# Substitutions in a minibinder against the sulfur reduction protein DsrE

Target, bacterial DsrE: MASCRNPRGSRWGLRPGTVAPGGGEAFKPFFVEAAVAERYLLIITHAKDDEDRANAALAFAAALAADGHEVAIFFLFEGANLARRGVAETIAGRNYAPVRDLLPLLRDAKVELMVCGACAKTYAIGAAELIEGCKIVQIPTVTALMAGRQTLTF

Starting binder: NKEKEKFKQFIKMMRRLLEFARRALEKLSEAIRKGGNKEEANQYYVRFVQFLLMAMRAARRFRGNEGNKEVLKELEEEMKELYERLKEII

The two are predicted to dock like this:
Amino acid sequence: MASCRNPRGSRWGLRPGTVAPGGGEAFKPFFVEAAVAERYLLIITHAKDDEDRANAALAFAAALAADGHEVAIFFLFEGANLARRGVAETIAGRNYAPVRDLLPLLRDAKVELMVCGACAKTYAIGAAELIEGCKIVQIPTVTALMAGRQTLTF
Amino acid sequence: NKEKEKFKQFIKMMRRLLEFARRALEKLSEAIRKGGNKEEANQYYVRFVQFLLMAMRAARRFRGNEGNKEVLKELEEEMKELYERLKEII
Repeated sequence: MASCRNPRGSRWGLRPGTVAPGGGEAFKPFFVEAAVAERYLLIITHAKDDEDRANAALAFAAALAADGHEVAIFFLFEGANLARRGVAETIAGRNYAPVRDLLPLLRDAKVELMVCGACAKTYAIGAAELIEGCKIVQIPTVTALMAGRQTLTF
Repeated sequence: NKEKEKFKQFIKMMRRLLEFARRALEKLSEAIRKGGNKEEANQYYVRFVQFLLMAMRAARRFRGNEGNKEVLKELEEEMKELYERLKEII
């Protein structure tokens, strides 16, 4: 058996980051006027070439979706490789939940996933190799979605 | 309708978030018990906090919805349990 109880201090120097003792803010009623669902488009341009940026982008997407926002993702340039089955699961940046854990969350939230057709061709990514739910699109499809959305580029 | 589908979608996401948080907490506990790598323990702690906070924020969106009150209560009780377990570990 592990020690009976941790003393009232941390032995590891660890402490709850933004999580308040007793589940504070998260277990209180929603802020009636603070939470307005927004619509986001995340353009993700990195994969193995910059694992920290790729991982952070998907962590942002998952957190926005958990907050109730509508999230769409457009994989562009090197980021097209995040849409490739087998590659995405290997990406783990520092200080983030790994991409392999984030992808199911995005799927659960029905986050729209899109990859640039030209980039998919450049990296030889066929439709059968795409992560579940990701579709190949052309630029005019994406620009049509930008109206009424906040766009973030990673 | 679309609201019922949205709630089902969020329930699924919250269950997965809590599954991942529980796993991260178990790995954190193991890392501390072994007296091992401080960096590894910190990584599991960060993952746990990220997953739990996302679940808490998702649950907050649906408070006050009478139609799904039972399931939401069960999930929120699990969130409290995981948070109390974190306090026992650290």

All structures and binding effects described here come from computation rather than measurement.

## Round 1: Gln9→Tyr

The starting binder is the first template. Its Gln9, in helix 1, touches target Ala109 and Lys110 and hydrogen-bonds to the Ala109 backbone. With Gln9→Tyr, the binder is predicted to bind about as before. Tyrosine keeps only the Lys110 contact, suggesting that the hydrogen bond is dispensable. The template is unchanged.

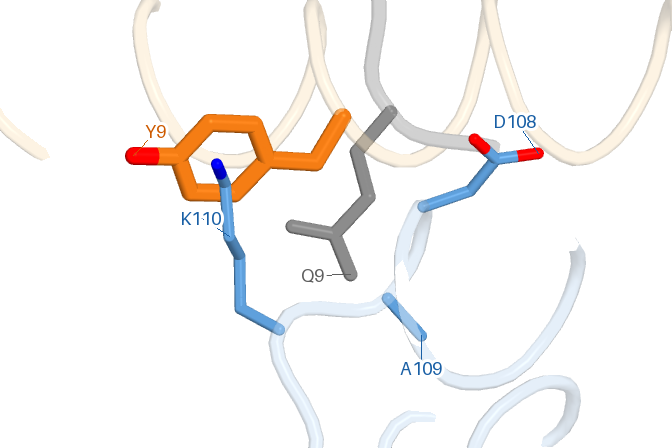
Gln9→Tyr beside target Asp108, Ala109 and Lys110, with the old side chain gray, the new one orange and target residues blue. Only one of the repeated predictions is pictured each time, with dashes for its possible hydrogen bonds; the discussion ignores those that don't recur across predictions.

## Round 2: Leu17→Tyr, Val49→Asn, Glu88→Lys

Binder Leu17 (helix 1) rests on target Leu105, and Val49 (helix 2) on target Val19; Glu88 (helix 3) has no stable partner. The variant looks like a far worse binder than the template in the prediction and cannot be placed reliably on the target. Adding polar groups at two hydrophobic contacts may be responsible, but the substitutions are not separable. All are discarded.

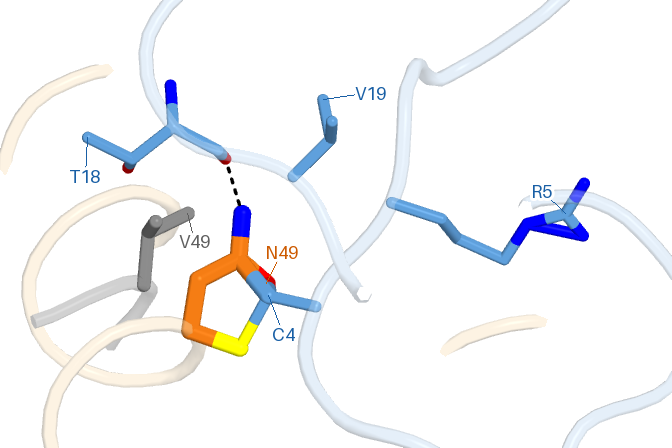
Val49→Asn with target Cys4, Arg5, Thr18 and Val19.

## Round 3: Arg47→Gly, Glu88→Asp

Binder Arg47, in helix 2, lies against target Ala97 and Pro98, near the like-charged Arg100; Glu88 makes no lasting contact. The computed call on this pair is neutral. The binder repositions: Gly47 grazes target Ala97, Asp88 meets target Arg5, and Gln43 gains hydrogen bonds to the target backbone. Relief of charge repulsion may offset lost packing. Neither substitution is kept.

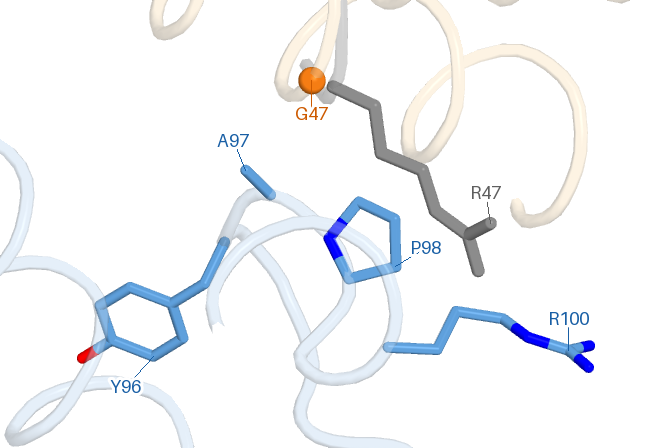
Arg47→Gly with target Tyr96, Ala97, Pro98 and Arg100.

## Round 4: Phe62→Tyr, Ile89→Tyr

Neither binder Phe62 (helix 2) nor Ile89 (helix 3) steadily touches the target. With tyrosine at both, the binder is expected to bind less readily. Tyr62 remains unengaged, Tyr89 only brushes target Arg11, and binder Ile32 leaves target Trp12. These small changes do not clearly explain the result. The template stays.

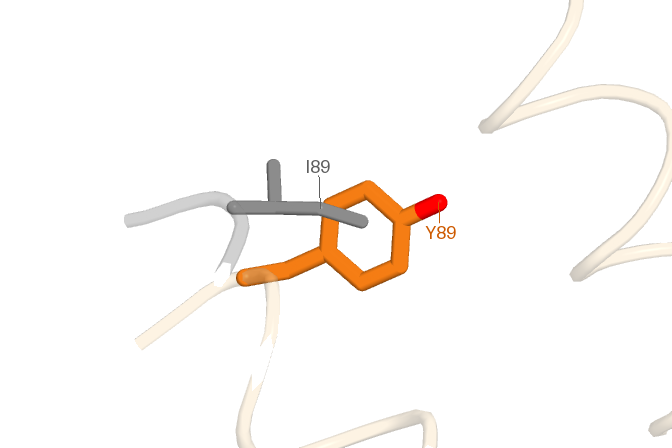
Ile89→Tyr, with no target residue near enough to draw.

## Round 5: Ile32→Asn, Met79→Trp, Tyr83→Trp

Binder Ile32, in helix 1, contacts target Trp12. In helix 3, Met79 has no regular partner, while Tyr83 covers target Val19, Pro21 and Gly22. The modelled variant looks like a worse binder than the template and is dropped. Asn32 and Trp79 hold no contact, Trp83 moves to target Phe27, and binder Gln50 loses its hydrogen bond to target Ala97 as the binder shifts. Lost nonpolar packing probably contributes.

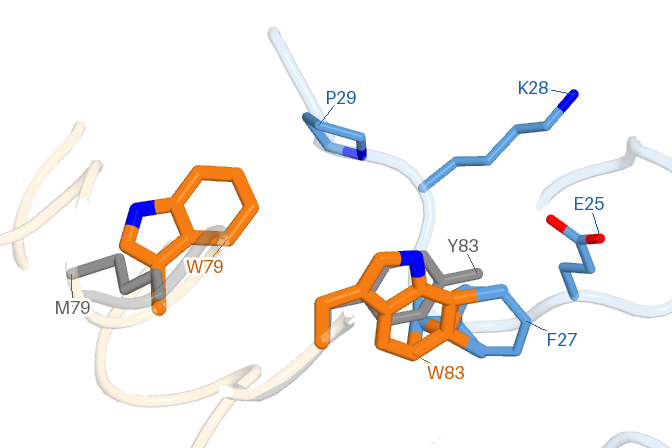
Tyr83→Trp and Met79→Trp near target Glu25, Phe27, Lys28 and Pro29, with the old binder superimposed on the new pose.

## Round 6: Lys80→Trp, Ile90→Tyr

Binder Lys80, in helix 3, leans on target Phe27; the terminal Ile90 touches target Leu14 and makes a backbone hydrogen bond to Asn6. The predicted effect is neutral. In an altered pose, Trp80 skims Phe27 and Tyr90 disengages, while binder Arg60 gains a hydrogen bond to the target Phe30 backbone. Gains and losses may cancel, and the template is retained.

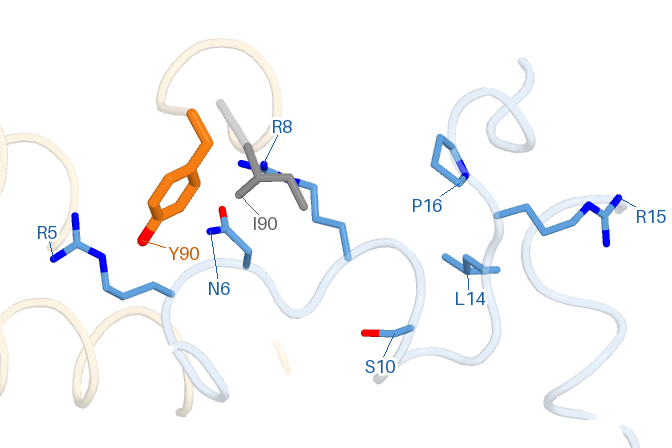
Ile90→Tyr with target Asn6, Leu14, Arg15 and Pro16.

## Round 7: Gln9→Leu, Tyr45→Glu

Binder Gln9 engages target Ala109 and Lys110, and Tyr45, in helix 2, lightly touches target Leu14. With both replaced, the binder is predicted to bind less readily. It settles differently, with Leu9 reaching only Lys110 and Glu45 hydrogen-bonding to target Trp12. That bond may not repay the cost of bringing a charge into the interface, although neither substitution is isolated. Both are set aside.

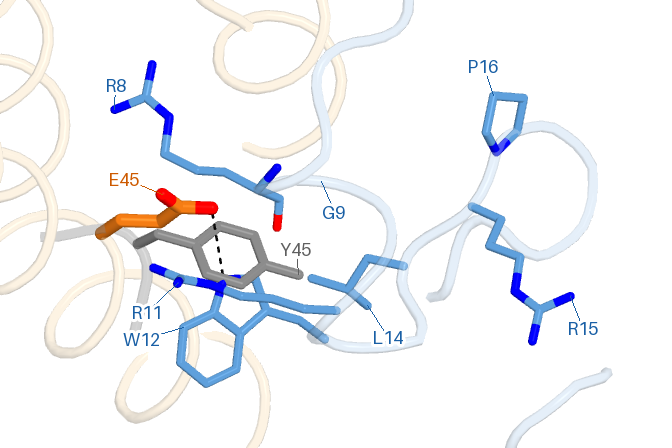
Tyr45→Glu with target Arg11, Trp12 and Leu14.

## Round 8: Met54→Leu, Ile90→Val

Binder Met54, in helix 2, spans target Ala62, Ala63 and Ala66; Ile90 meets target Asn6 and Leu14. The computed variant looks like a far worse binder than the template and is not adopted. The binder moves, leaving Leu54 on Ala63 alone and Val90 on target Leu14 and Pro16. Branched leucine plausibly fits the alanine patch less well than long, flexible methionine.

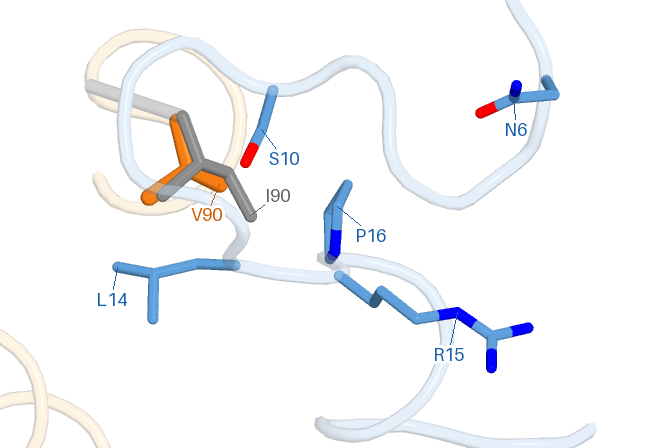
Ile90→Val with target Asn6, Leu14, Arg15 and Pro16.

## Round 9: Phe51→Tyr, Arg57→Gln

In binder helix 2, Phe51 sits against target Ala97 and Leu105, and Arg57 forms a salt bridge with target Asp67. The computed call is favorable, and this variant becomes the template. Tyr51 keeps Ala97 and hydrogen-bonds to target Asp101; Gln57 gives up the salt bridge but touches target Phe31 and Asp67. The added hydroxyl appears to suit a site where nonpolar surface borders a carboxylate, though either substitution could supply the gain.

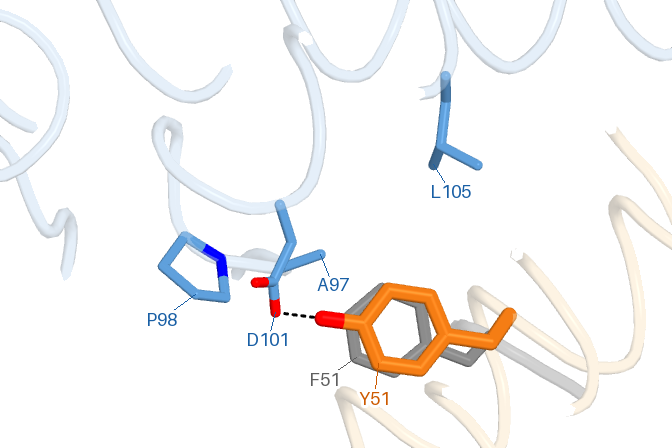
Phe51→Tyr with target Ala97, Pro98, Asp101 and Leu105.

## Round 10: Gln9→Tyr, Gln57→Ser, Ile90→Val

In this template, binder Gln9 touches target Lys110, Gln57 touches Phe31 and Asp67, and Ile90 touches Leu14. With the three substitutions, the binder is expected to bind more readily, and all are carried forward. Tyr9 spreads across target Asp108, Ala109 and Lys110, Ser57 meets Phe30 and Asp67, and Val90 keeps Leu14. Binder Arg60 gains a hydrogen bond to the target Pro29 backbone. The small serine may let this loop approach, but its contribution is not isolated.

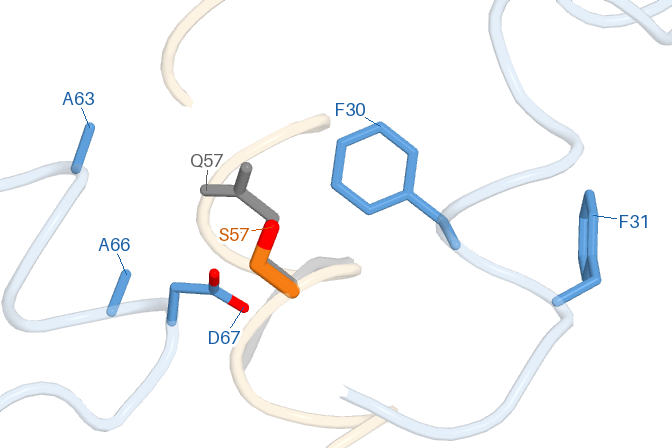
Gln57→Ser with target Phe30, Phe31, Ala66 and Asp67.

## Round 11: Arg47→Lys, Arg60→Lys

Binder Arg47 contacts target Pro98. Arg60, in helix 2, hydrogen-bonds to the target Pro29 backbone, lies along Phe30 and Ala34, and pairs with Asp67. In the prediction, the variant looks like a far worse binder than the template, which stays. Lys47 moves to target Tyr96, and Lys60 lies on target Phe31, Val32 and Glu33 without either polar link. Lysine keeps the charge but probably cannot bridge partners as arginine's branched guanidinium group does.

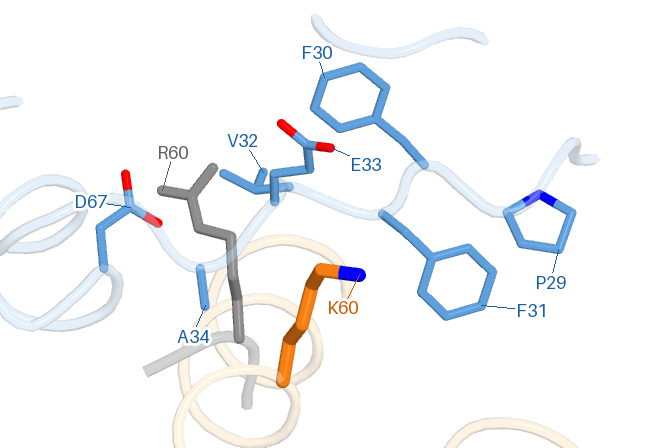
Arg60→Lys with target Pro29, Phe30, Phe31, Val32, Glu33 and Asp67.

## Round 12: Arg61→Lys

Binder Arg61, in helix 2, hydrogen-bonds to the backbones of target Ala35 and Asp67 and touches Ala34, Ala37 and Gly68. The predicted effect of lysine is strongly unfavorable, and it is rejected. Lys61 keeps only Gly68, the binder shifts, and neighboring Arg60 lets go of target Pro29 and Phe30. This single substitution suggests that arginine's shape and multiple hydrogen-bond donors matter beyond its charge.

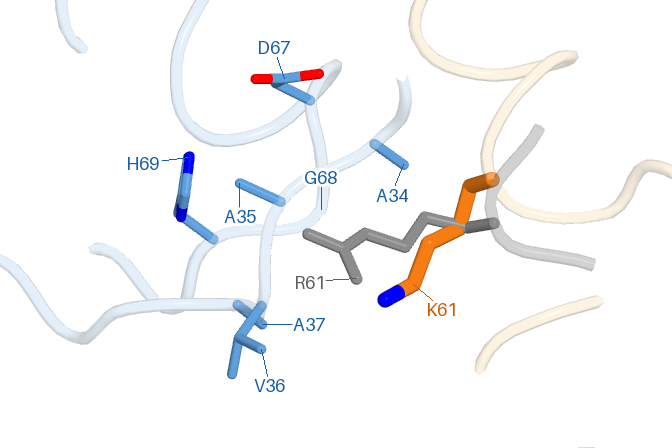
Arg61→Lys with target Ala34, Ala35, Ala37, Asp67 and Gly68.

## Round 13: Tyr9→Gly, Gln50→Val, Met54→Tyr

Binder Tyr9 covers target Asp108 through Lys110, Gln50 (helix 2) hydrogen-bonds to the target Asn95 and Ala97 backbones, and Met54 occupies the alanine patch. With all three replaced, the binder is predicted to bind much less readily, so the template stands. Gly9 scarcely reaches Asp108 and Val50 disengages. Tyr54 keeps the alanines and hydrogen-bonds to the target Ala59 backbone, but the binder is displaced. Lost packing, lost hydrogen bonds and added bulk could each contribute.

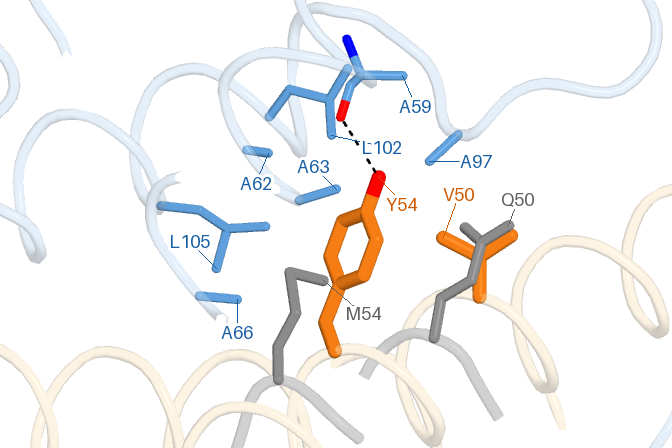
Met54→Tyr and Gln50→Val with target Ala59, Ala62, Ala63, Ala66 and Ala97.

## Round 14: Ala58→Leu, Arg61→His, Glu88→Asp

Binder Ala58, in helix 2, shares a backbone hydrogen bond with target Ala66, Arg61 links target Ala35 and Asp67, and Glu88 has no steady partner. The modelled variant looks like a worse binder than the template and is not kept. Leu58 touches Ala66 without the hydrogen bond, and Asp88 stays unengaged. His61 bonds to the target Asp67 and Gly68 backbones but misses Ala35. Histidine may be too short, and leucine too large for close backbone approach.

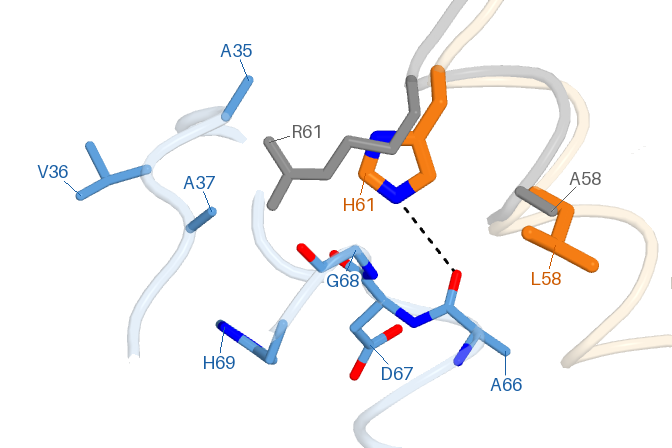
Arg61→His and Ala58→Leu with target Ala35, Ala66, Asp67 and Gly68.

## Round 15: Met56→Ala

Binder Met56, in helix 2, nestles against target Phe27 and Phe30. The computed call on alanine is unfavorable, and methionine stays. Ala56 touches target Phe31 instead, and binder Arg60 again loses target Pro29 and Phe30. Methionine's long nonpolar side chain probably holds this aromatic segment where Arg60 can reach it.

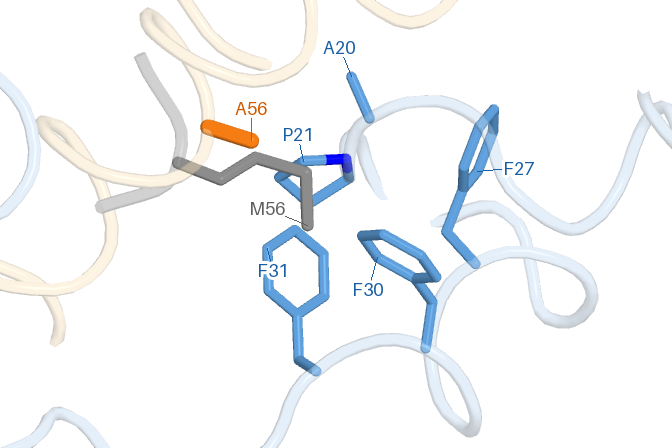
Met56→Ala with target Phe27, Phe30 and Phe31.

## Round 16: Arg47→Glu

Binder Arg47 rests on target Pro98. With Arg47→Glu, the binder is expected to bind more readily, and this variant becomes the template. Glu47 keeps Pro98, binder Arg23 gains a salt bridge with target Asp101, and binder Gln43 hydrogen-bonds to the target Asn95 and Tyr96 backbones. Charge reversal may suit the vicinity of target Arg100, although no salt bridge to it appears. Glycine also admitted the Gln43 bonds in round 3, so glutamate's advantage may lie in retaining Pro98 as well.

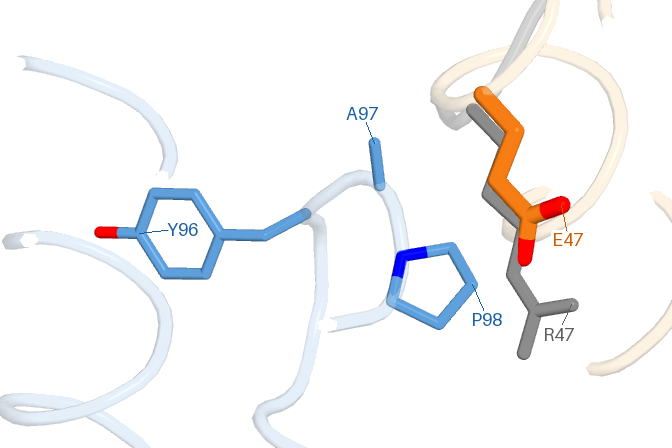
Arg47→Glu with target Tyr96, Ala97 and Pro98.

## Final design

The best design carries Gln9→Tyr, Arg47→Glu, Phe51→Tyr, Arg57→Ser and Ile90→Val. It is predicted to bind far better than the starting binder, with a confidently modelled interface.

Final binder: NKEKEKFKYFIKMMRRLLEFARRALEKLSEAIRKGGNKEEANQYYVEFVQYLLMAMSAARRFRGNEGNKEVLKELEEEMKELYERLKEIV

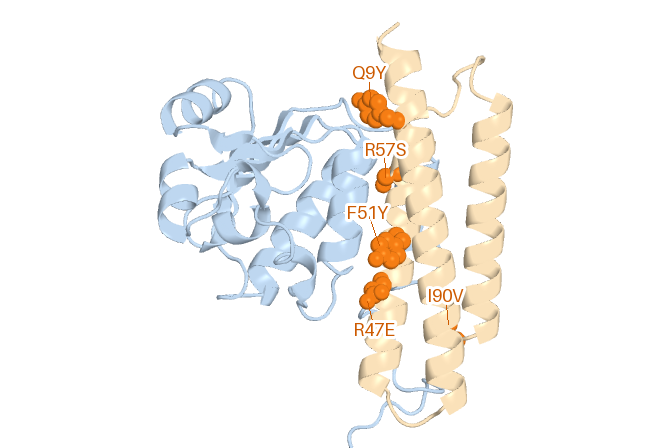
The final complex, with the target pale blue, the binder pale orange and side chains that differ from the start as orange spheres.

## What the predictions favor

Binder helices 1 and 2 carry the interface. The predictions favor a nonpolar center, with binder Met13, Leu17 and Phe20 around target Leu105, Met54 on the target's alanine patch, and Leu53 and Met56 against target Phe27 and Phe30. Small residues at binder positions 57 and 58 appear to suit the close approach to target Ala66 and Asp67.

Around this center, they favor arginines at binder positions 60 and 61 to engage target Asp67 and nearby backbone, glutamines at 43 and 50 for the target's Asn95–Ala97 loop, tyrosine at 51 beside target Asp101, and glutamate at 47 over target Pro98. The evidence is most direct for positions 47, 56 and 61, each changed alone.

The predictions argue against shortening Met56 or treating lysine as equivalent to Arg61. Less certainly, they disfavor replacing Arg60, Met54 or Gln50, and variants with added aromatic bulk near the binder's C terminus show no predicted benefit.